Researcher: The target is L-lysine 2,3-aminomutase from Piscirickettsia: MTSIIHGSSTKVQRQDWQTELKNAFRCPKVLLSYLELDPEQHLPGAKKGHQLFKTIVPLSFAKRIEKANPTDPLLLQVLPSSQEATPTLGYNPDPLEERNYNPTTGLLHKYHNRVLFITSGNCPVNCRYCFRRHFPYNQNNPSKAGWLNAINYIQNHPEIDEVILSGGDPLSLKDSTLFWLINQLEAVPHLKYLRIHSRFPVMIPSRITDDFLTILKNTRFISTVVIHSNHPQEIDDEVNAALLKLKHAGITTLNQGLLLKGINNSSEVLIKLSHRLYQSGVLPYYLHLLDPVEGAGHFDIQDKEAAKTIIKEMMEKLPGYLVPKLAYEEPGRAYKVTLSPFSS

The starting minibinder is: MRRRDVPYEIVLVDADDDDLVLYRARAVVDGEEYAALGVARASLSPAEREEFLAALADMAVNAPDDGSVSRNREDGELQWYIRSYRVRR

Predicted starting complex, target first:
Amino acid sequence: MTSIIHGSSTKVQRQDWQTELKNAFRCPKVLLSYLELDPEQHLPGAKKGHQLFKTIVPLSFAKRIEKANPTDPLLLQVLPSSQEATPTLGYNPDPLEERNYNPTTGLLHKYHNRVLFITSGNCPVNCRYCFRRHFPYNQNNPSKAGWLNAINYIQNHPEIDEVILSGGDPLSLKDSTLFWLINQLEAVPHLKYLRIHSRFPVMIPSRITDDFLTILKNTRFISTVVIHSNHPQEIDDEVNAALLKLKHAGITTLNQGLLLKGINNSSEVLIKLSHRLYQSGVLPYYLHLLDPVEGAGHFDIQDKEAAKTIIKEMMEKLPGYLVPKLAYEEPGRAYKVTLSPFSS
Amino acid sequence: MRRRDVPYEIVLVDADDDDLVLYRARAVVDGEEYAALGVARASLSPAEREEFLAALADMAVNAPDDGSVSRNREDGELQWYIRSYRVRR
């Protein structure tokens, strides 16, 4: 028998998901060329939208977009357009007024039992409806030292039993940083639950690494991953396989989506999404009404009754656990507001 | 507590810029795969890193199913942390 130290002392070779993130489409002209869309028709609007909110589209997601189709439901989520410059009544840069709930840098404490950690300003995609598209991340993207200050706040608030990792996207952090952060959080004895809000499983499914799964399986926390998917076309075989890794690791996985005009504002699309999610081990959680963030008004169906009708039609064809709760967030409330399809 | 007669390997998994480095150690003992995951400061001296890697290997080869070990600086700042686990348990 021999003992072998087979370590690599060289710098880490970049993982597949890191390479994909580095190589994401960031130029509207290059994206349009890849998608076979006429630049004379589309580039002026895309440049205008890009100046307001930069373009980031990973190749894995772009591959699912139908080429030469300017109304593809995935394309509409990620291609900047001139519609983003059109003012919409009631829309503003900070629709959820998150600065009112920010007791220390990078921590939001809006609801009694839980806090939201702003872990990174980076995302795998810049979705055109992002409610934080104007968020001042430079004022709320703390160093690791700043996270220790946020953990001290949690230590002093024993009513907090859940930490939600959020921000841009917390899975833009490397597994090394996630492992370190979760270990620091484990030192707080009254914390019980860890929730991760991420679009990475859909956008860059290779982000679901074996080491990520190991970190979540071996923490004392009861862990939940909440993904964000708005259309069944987003969930191809690669996404399905990544999501099933979470299920097979015993990690609760839920979906939250937005009701988006021209993308998923029909019961037929949302029923198909619920089935695709379930086949991937994911339960639908919330269907949010659009947050009134400046630049997103063209996605707004502007009709809560139409939203209720969509949910009712879903209930007619799906079991209860496959129908998401219709909800929105109202600043100043101690809870997320849910809407019954049958009236309040 | 060392098991020098069991082969193991260590792979550098990722690094967070100039701050944290993640390593994974694996060993096969009596047909079963054991592993440990360890994160350490990039700023460790060569001697400190050698000691950390030895501890990581030891955890993979000799650790109980759900063991952990850590080292902090004098000010309480974490230098490194290791957690052992069994693959497919």

Modeller: All structures and outcomes discussed here are computed predictions, plausible but untested by experiment.

Researcher: The first round combines p.Tyr34Arg and p.Tyr81His. Binder Tyr34, on strand 3, has no lasting target contact, while Tyr81, on strand 5, rests against target Phe179 and Asn183. What happens?

Modeller: The pair is predicted to improve binding, and this design becomes the incumbent. His81 keeps both contacts and adds a hydrogen bond to target Asn183, while Arg34 stays unengaged. That bond may explain the gain, though the two mutations cannot be judged separately.

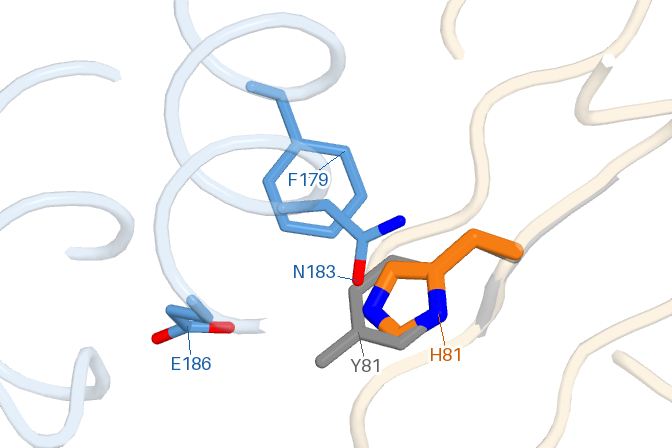
Binder p.Tyr81His is shown near target Phe179, Asn183 and Glu186, with the old side chain gray, the new one orange and target residues blue. In every panel, a dashed line is a polar contact in that particular model; only those that persist from model to model count as bonds in the text.

Researcher: What about p.Val28Glu, at a strand 2 position that makes no steady contact with the target?

Modeller: It scores below the incumbent, so valine stays. Glutamate finds no partner either, and the contacts do not explain the loss. One possibility is that branched valine better supports the strand.

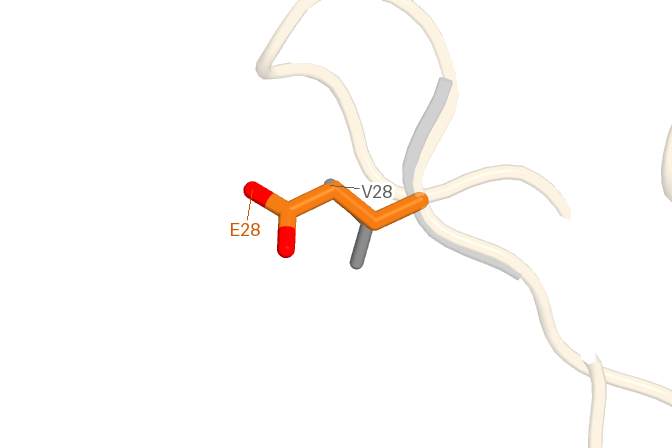
Binder p.Val28Glu is shown with the old binder laid onto the new pose and no target residue close enough to draw.

Researcher: Next come p.Val11Thr and p.Leu20His. Binder Val11, on strand 1, lacks a regular partner, and Leu20, on strand 2, lies against target Lys144 and Trp180.

Modeller: Together they are expected to reduce affinity and are dropped. Thr11 grazes target Lys11 and Gln13, and His20 hydrogen-bonds to target Lys144, Trp180 and Ser176. However, the pose shifts, and binder Asp14 loses its hydrogen bonds to target Asp175 and Ser176. The new bonds may not repay that loss.

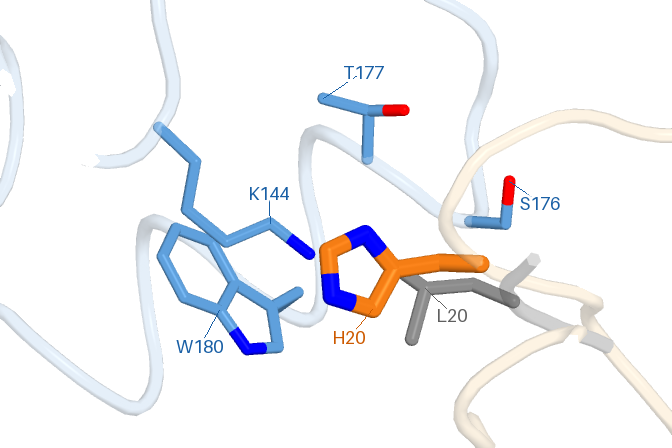
Binder p.Leu20His is shown with target Lys144, Ser176, Thr177 and Trp180.

Researcher: Binder Leu22, on strand 2, nestles against target Asp175, Ser176 and Phe179. How does p.Leu22Asn fare?

Modeller: It scores far below the incumbent and is rejected. No reliable pose emerges, so new contacts cannot be described. Asparagine is close to leucine in size but polar, which suggests that this patch of target helix needs a nonpolar partner.

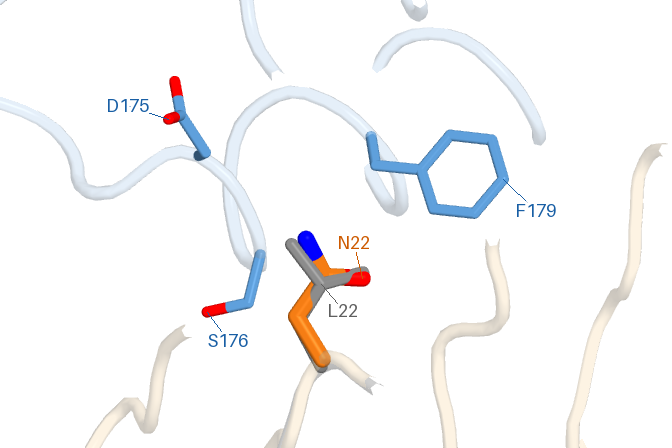
Binder p.Leu22Asn is shown with target Asp175, Ser176 and Phe179.

Researcher: And p.Ile10Met with p.Leu20Ser? Binder Ile10, on strand 1, touches target Gly7, and Leu20 still meets target Lys144 and Trp180.

Modeller: This pair is predicted to destabilize the complex severely, and neither is kept. The binder's placement becomes uncertain. Small, polar serine may lose leucine's hydrophobic fit against the tryptophan, although the methionine could also contribute.

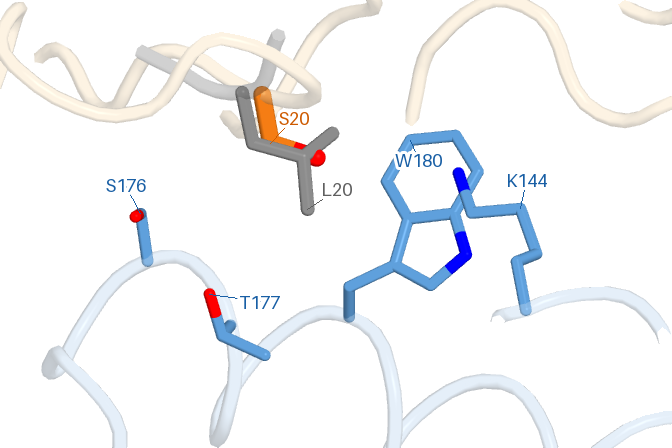
Binder p.Leu20Ser is shown with target Lys144, Ser176, Thr177 and Trp180.

Researcher: On strand 1 again, consider p.Glu9Lys and p.Ile10Val. Binder Glu9 has no consistent contact, and Ile10 sits against target Gly7.

Modeller: The result is about level, so the incumbent stands. Lys9 finds no partner, Val10 meets target Ser8, and binder Asp18 loses a salt bridge to target Lys144. This stretch appears to tolerate a charge reversal alongside a shorter side chain.

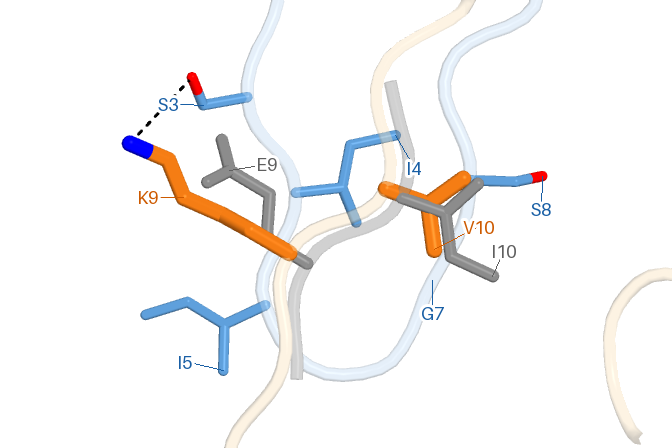
Binder p.Ile10Val and p.Glu9Lys are shown with target Ser3, Ile4, Ile5, Gly7 and Ser8.

Researcher: Further along that strand, binder Leu12 contacts target Val12. What does p.Leu12Phe do?

Modeller: It is expected to enhance affinity and joins the incumbent. Yet the ring only brushes target Thr10, Lys11 and Val12. Elsewhere, binder Asp19 and Leu20 gain contact with target Lys144 and Ser176 respectively, while binder Asp18 loses its salt bridge. The benefit may be indirect, since the ring's own contacts hardly explain it.

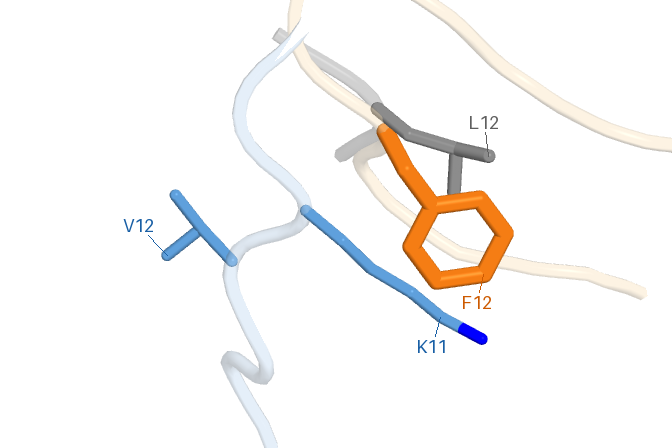
Binder p.Leu12Phe is shown with target Lys11 and Val12.

Researcher: The next round pairs p.Arg26Thr on strand 2 with p.Asp66Arg on strand 4. Neither original residue steadily engages the target.

Modeller: The variant scores above the incumbent, and both mutations carry forward. Thr26 remains unengaged, but Arg66 reaches target Asn218 and hydrogen-bonds to the backbone of target Lys217. Arginine is long and can donate hydrogen bonds to exposed carbonyls at a helix end. That is a plausible reason, though Thr26 may share the credit.

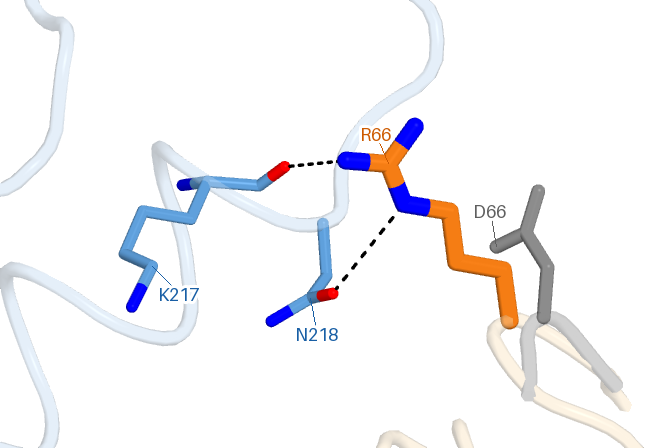
Binder p.Asp66Arg is shown with target Lys217 and Asn218.

Researcher: What follows from p.Leu20Phe and p.Arg66Glu? Binder Leu20 now touches target Lys144, Ser176 and Trp180, and Arg66 has the contacts just described.

Modeller: They are predicted to impair binding greatly and are discarded. Phe20 retains target Lys144 and Trp180 but loses Ser176. Glu66, unable to donate arginine's hydrogen bond, loses hold of the target. Either change could be responsible.

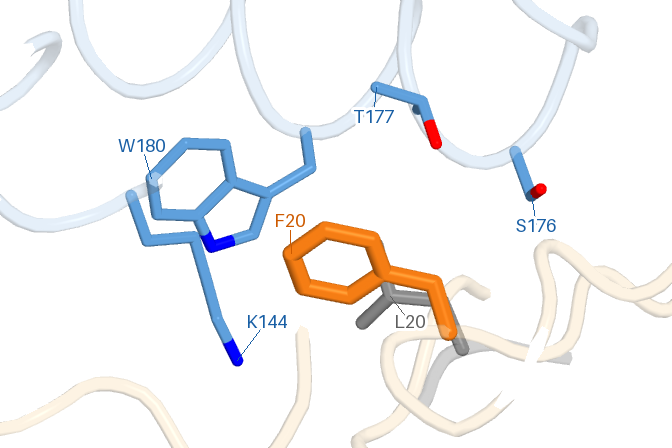
Binder p.Leu20Phe is shown with target Lys144, Ser176, Thr177 and Trp180.

Researcher: Now take p.Leu20Tyr with p.Val39Gln. The leucine has those same neighbours, and binder Val39, on strand 3, leans on target Ser176 and Phe179.

Modeller: This design scores far below the incumbent, which stays. It has no trustworthy pose. A bulky ring and a polar amide may both fit poorly where aliphatic side chains meet the helix, but their effects are not separated.

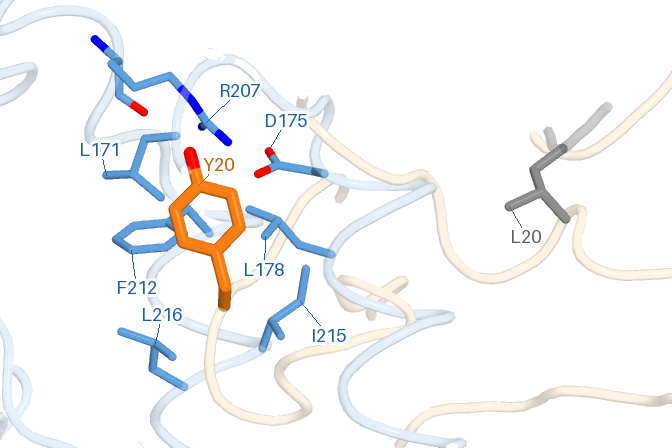
Binder p.Leu20Tyr is laid onto the earlier design's pose, with target residues including Leu171, Asp175, Leu178, Phe212 and Ile215.

Researcher: Does p.Arg88Gln matter? Binder Arg88 sits in a loop without a lasting target partner.

Modeller: Predicted binding is essentially unchanged, and arginine remains. Glutamine makes no steady contact either, so this charge seems to contribute little.

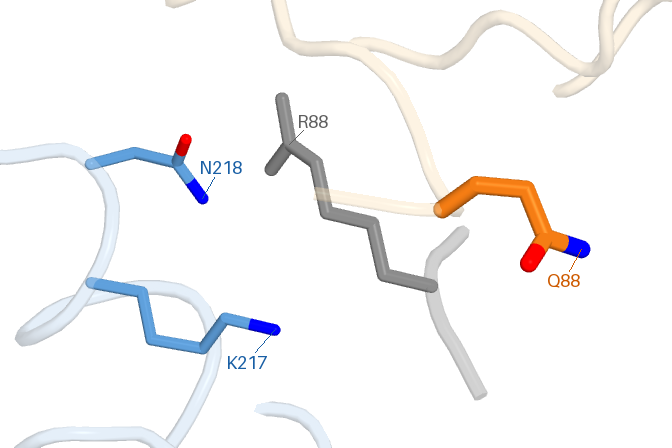
Binder p.Arg88Gln is shown with target Lys217 and Asn218.

Researcher: In another loop, binder Tyr8 just skims target Ile5. What about p.Tyr8Leu?

Modeller: It roughly ties with the incumbent and is not adopted. Leu8 settles against target Thr2, apparently exchanging one minor contact near the target's N-terminus for another.

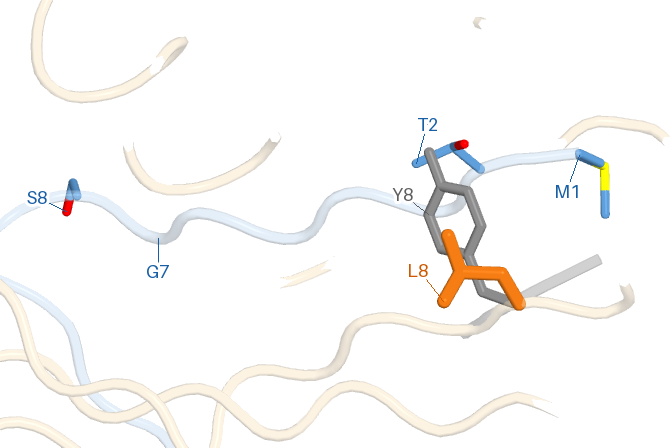
Binder p.Tyr8Leu is shown with target Met1, Thr2, Gly7 and Ser8.

Researcher: Next are p.Tyr23Met and p.Arg83Tyr. Binder Tyr23, on strand 2, has no regular contact. Arg83, on strand 5, lies on target Phe179, forms a salt bridge with Glu186 and hydrogen-bonds to the Asn218 backbone.

Modeller: The combination is predicted to destabilize the complex and is set aside. Met23 stays unengaged. Tyr83 touches target Phe179, Ile215, Asn218 and Thr219 and hydrogen-bonds to Glu186. Broader packing may not compensate for the lost salt bridge and backbone bond, although an effect of Met23 remains possible.

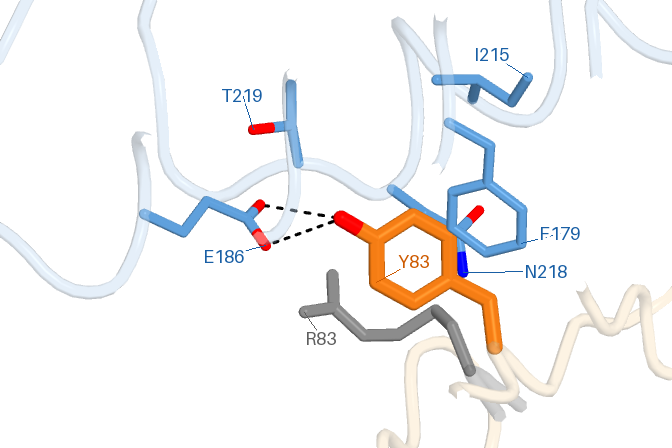
Binder p.Arg83Tyr is shown with target Phe179, Glu186, Ile215, Asn218 and Thr219.

Researcher: Binder Phe12 currently makes glancing contact with target Thr10 and Gln13. How does p.Phe12Ala compare?

Modeller: Expected affinity hardly moves, and phenylalanine is retained. Ala12 lightly touches target Thr10, Lys11 and Val12. Since a methyl group does about as well, the earlier gain at this position probably does not come from aromatic packing.

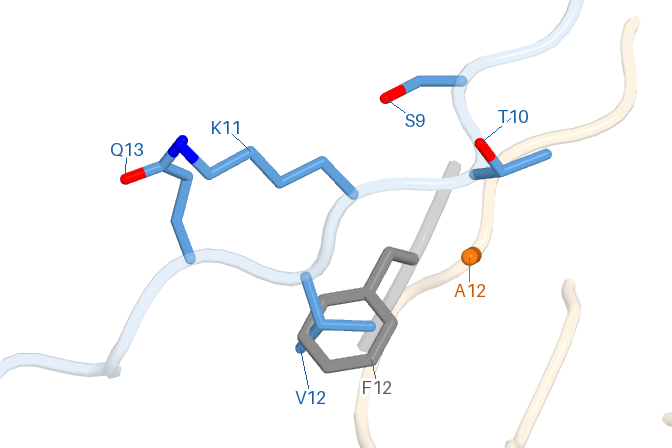
Binder p.Phe12Ala is shown with target Ser9, Thr10, Lys11, Val12 and Gln13.

Researcher: What about p.Val39Glu alone, where the valine meets target Ser176 and Phe179?

Modeller: It is expected to reduce affinity sharply, so valine stays. No dependable bound arrangement emerges. Burying a charge beside a phenyl ring is costly, and together with the glutamine round, this suggests that the site disfavors longer, polar side chains.

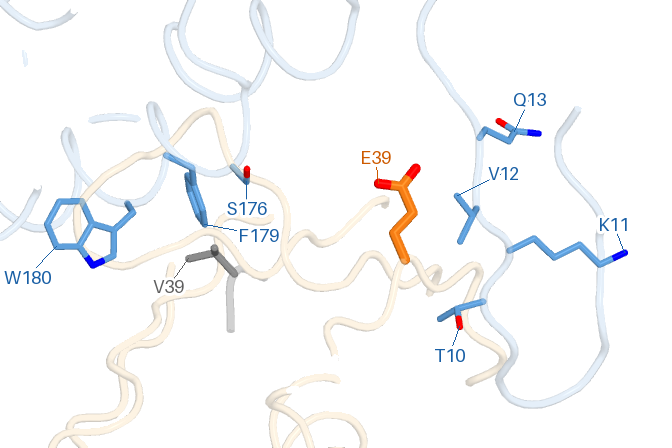
Binder p.Val39Glu is laid onto the earlier design's pose, with target residues including Ser176, Phe179 and Trp180.

Researcher: Consider restoring two starting residues through p.Phe12Leu and p.His81Tyr. Binder Phe12 grazes target Thr10 and Gln13, while binder His81 contacts target Phe179 and hydrogen-bonds to Asn183.

Modeller: The reversal scores below the incumbent and is not kept. Leu12 makes backbone hydrogen bonds with target Lys11 and Gln13, and Tyr81 bonds to target Glu186 instead of Asn183. Binder Asp14 also loses a hydrogen bond to target Ser176. The result agrees with the earlier rounds, but does not isolate histidine's contribution.

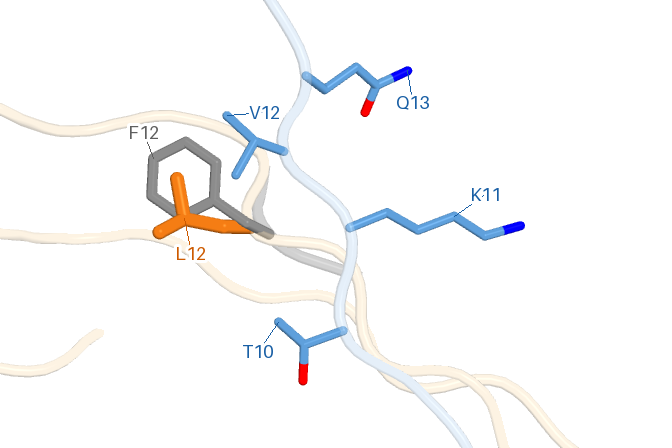
Binder p.Phe12Leu is shown with target Thr10, Lys11, Val12 and Gln13.

Researcher: And p.Tyr23Phe, which removes the hydroxyl from a strand 2 residue with no steady target partner?

Modeller: It scores on a par with the incumbent, so tyrosine stays. Phe23 only just reaches target Thr10, and the hydroxyl appears dispensable.

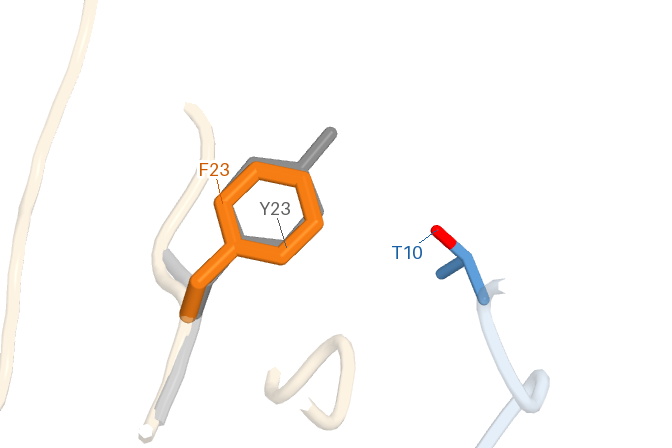
Binder p.Tyr23Phe is shown with target Thr10.

Researcher: Which design is best overall?

Modeller: The one carrying p.Leu12Phe, p.Arg26Thr, p.Tyr34Arg, p.Asp66Arg and p.Tyr81His. It scores far above the start and has a confidently predicted interface. Its sequence is: MRRRDVPYEIVFVDADDDDLVLYRATAVVDGEERAALGVARASLSPAEREEFLAALADMAVNAPDRGSVSRNREDGELQWHIRSYRVRR

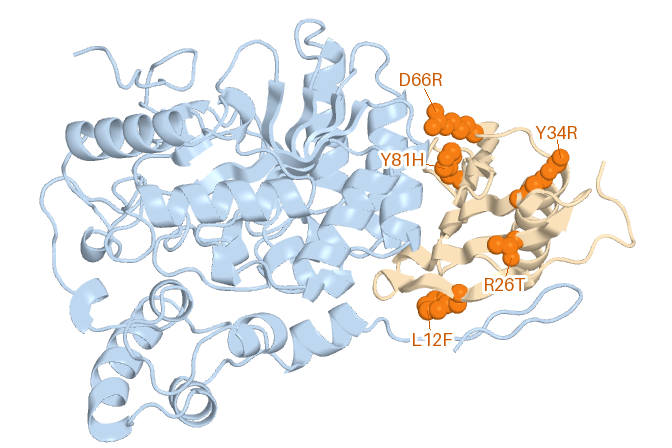
The final complex is shown with the target pale blue, the binder pale orange and side chains that differ from the start as orange spheres.

Researcher: What does this target want from a binder?

Modeller: The predictions favor aliphatic side chains against the target helix bearing Ser176, Phe179 and Trp180, supplied by binder Leu20, Leu22 and Val39. Single mutations support this at positions 22 and 39, whereas the evidence at 20 comes entirely from pairs.

Around that core, they favor well-placed polar groups. Binder Asp14 hydrogen-bonds to target Asp175 and Ser176, binder Asp16 and Asp19 pair with target Lys144, and binder Arg24 pairs with target Asp211, though no round tests these directly. The favored design also has histidine at 81 for target Asn183, arginine at 66 for the target Lys217 backbone, and arginine at 83 for target Glu186 and Asn218, each assessed only alongside another mutation.

The predictions argue against polar or charged replacements in the core, aromatic rings at binder position 20, and glutamate at 28 or, less certainly, 66. Binder positions 8, 9 and 88 appear more forgiving. Overall, they favor adding contacts only while preserving the hydrophobic core and the bonds around it.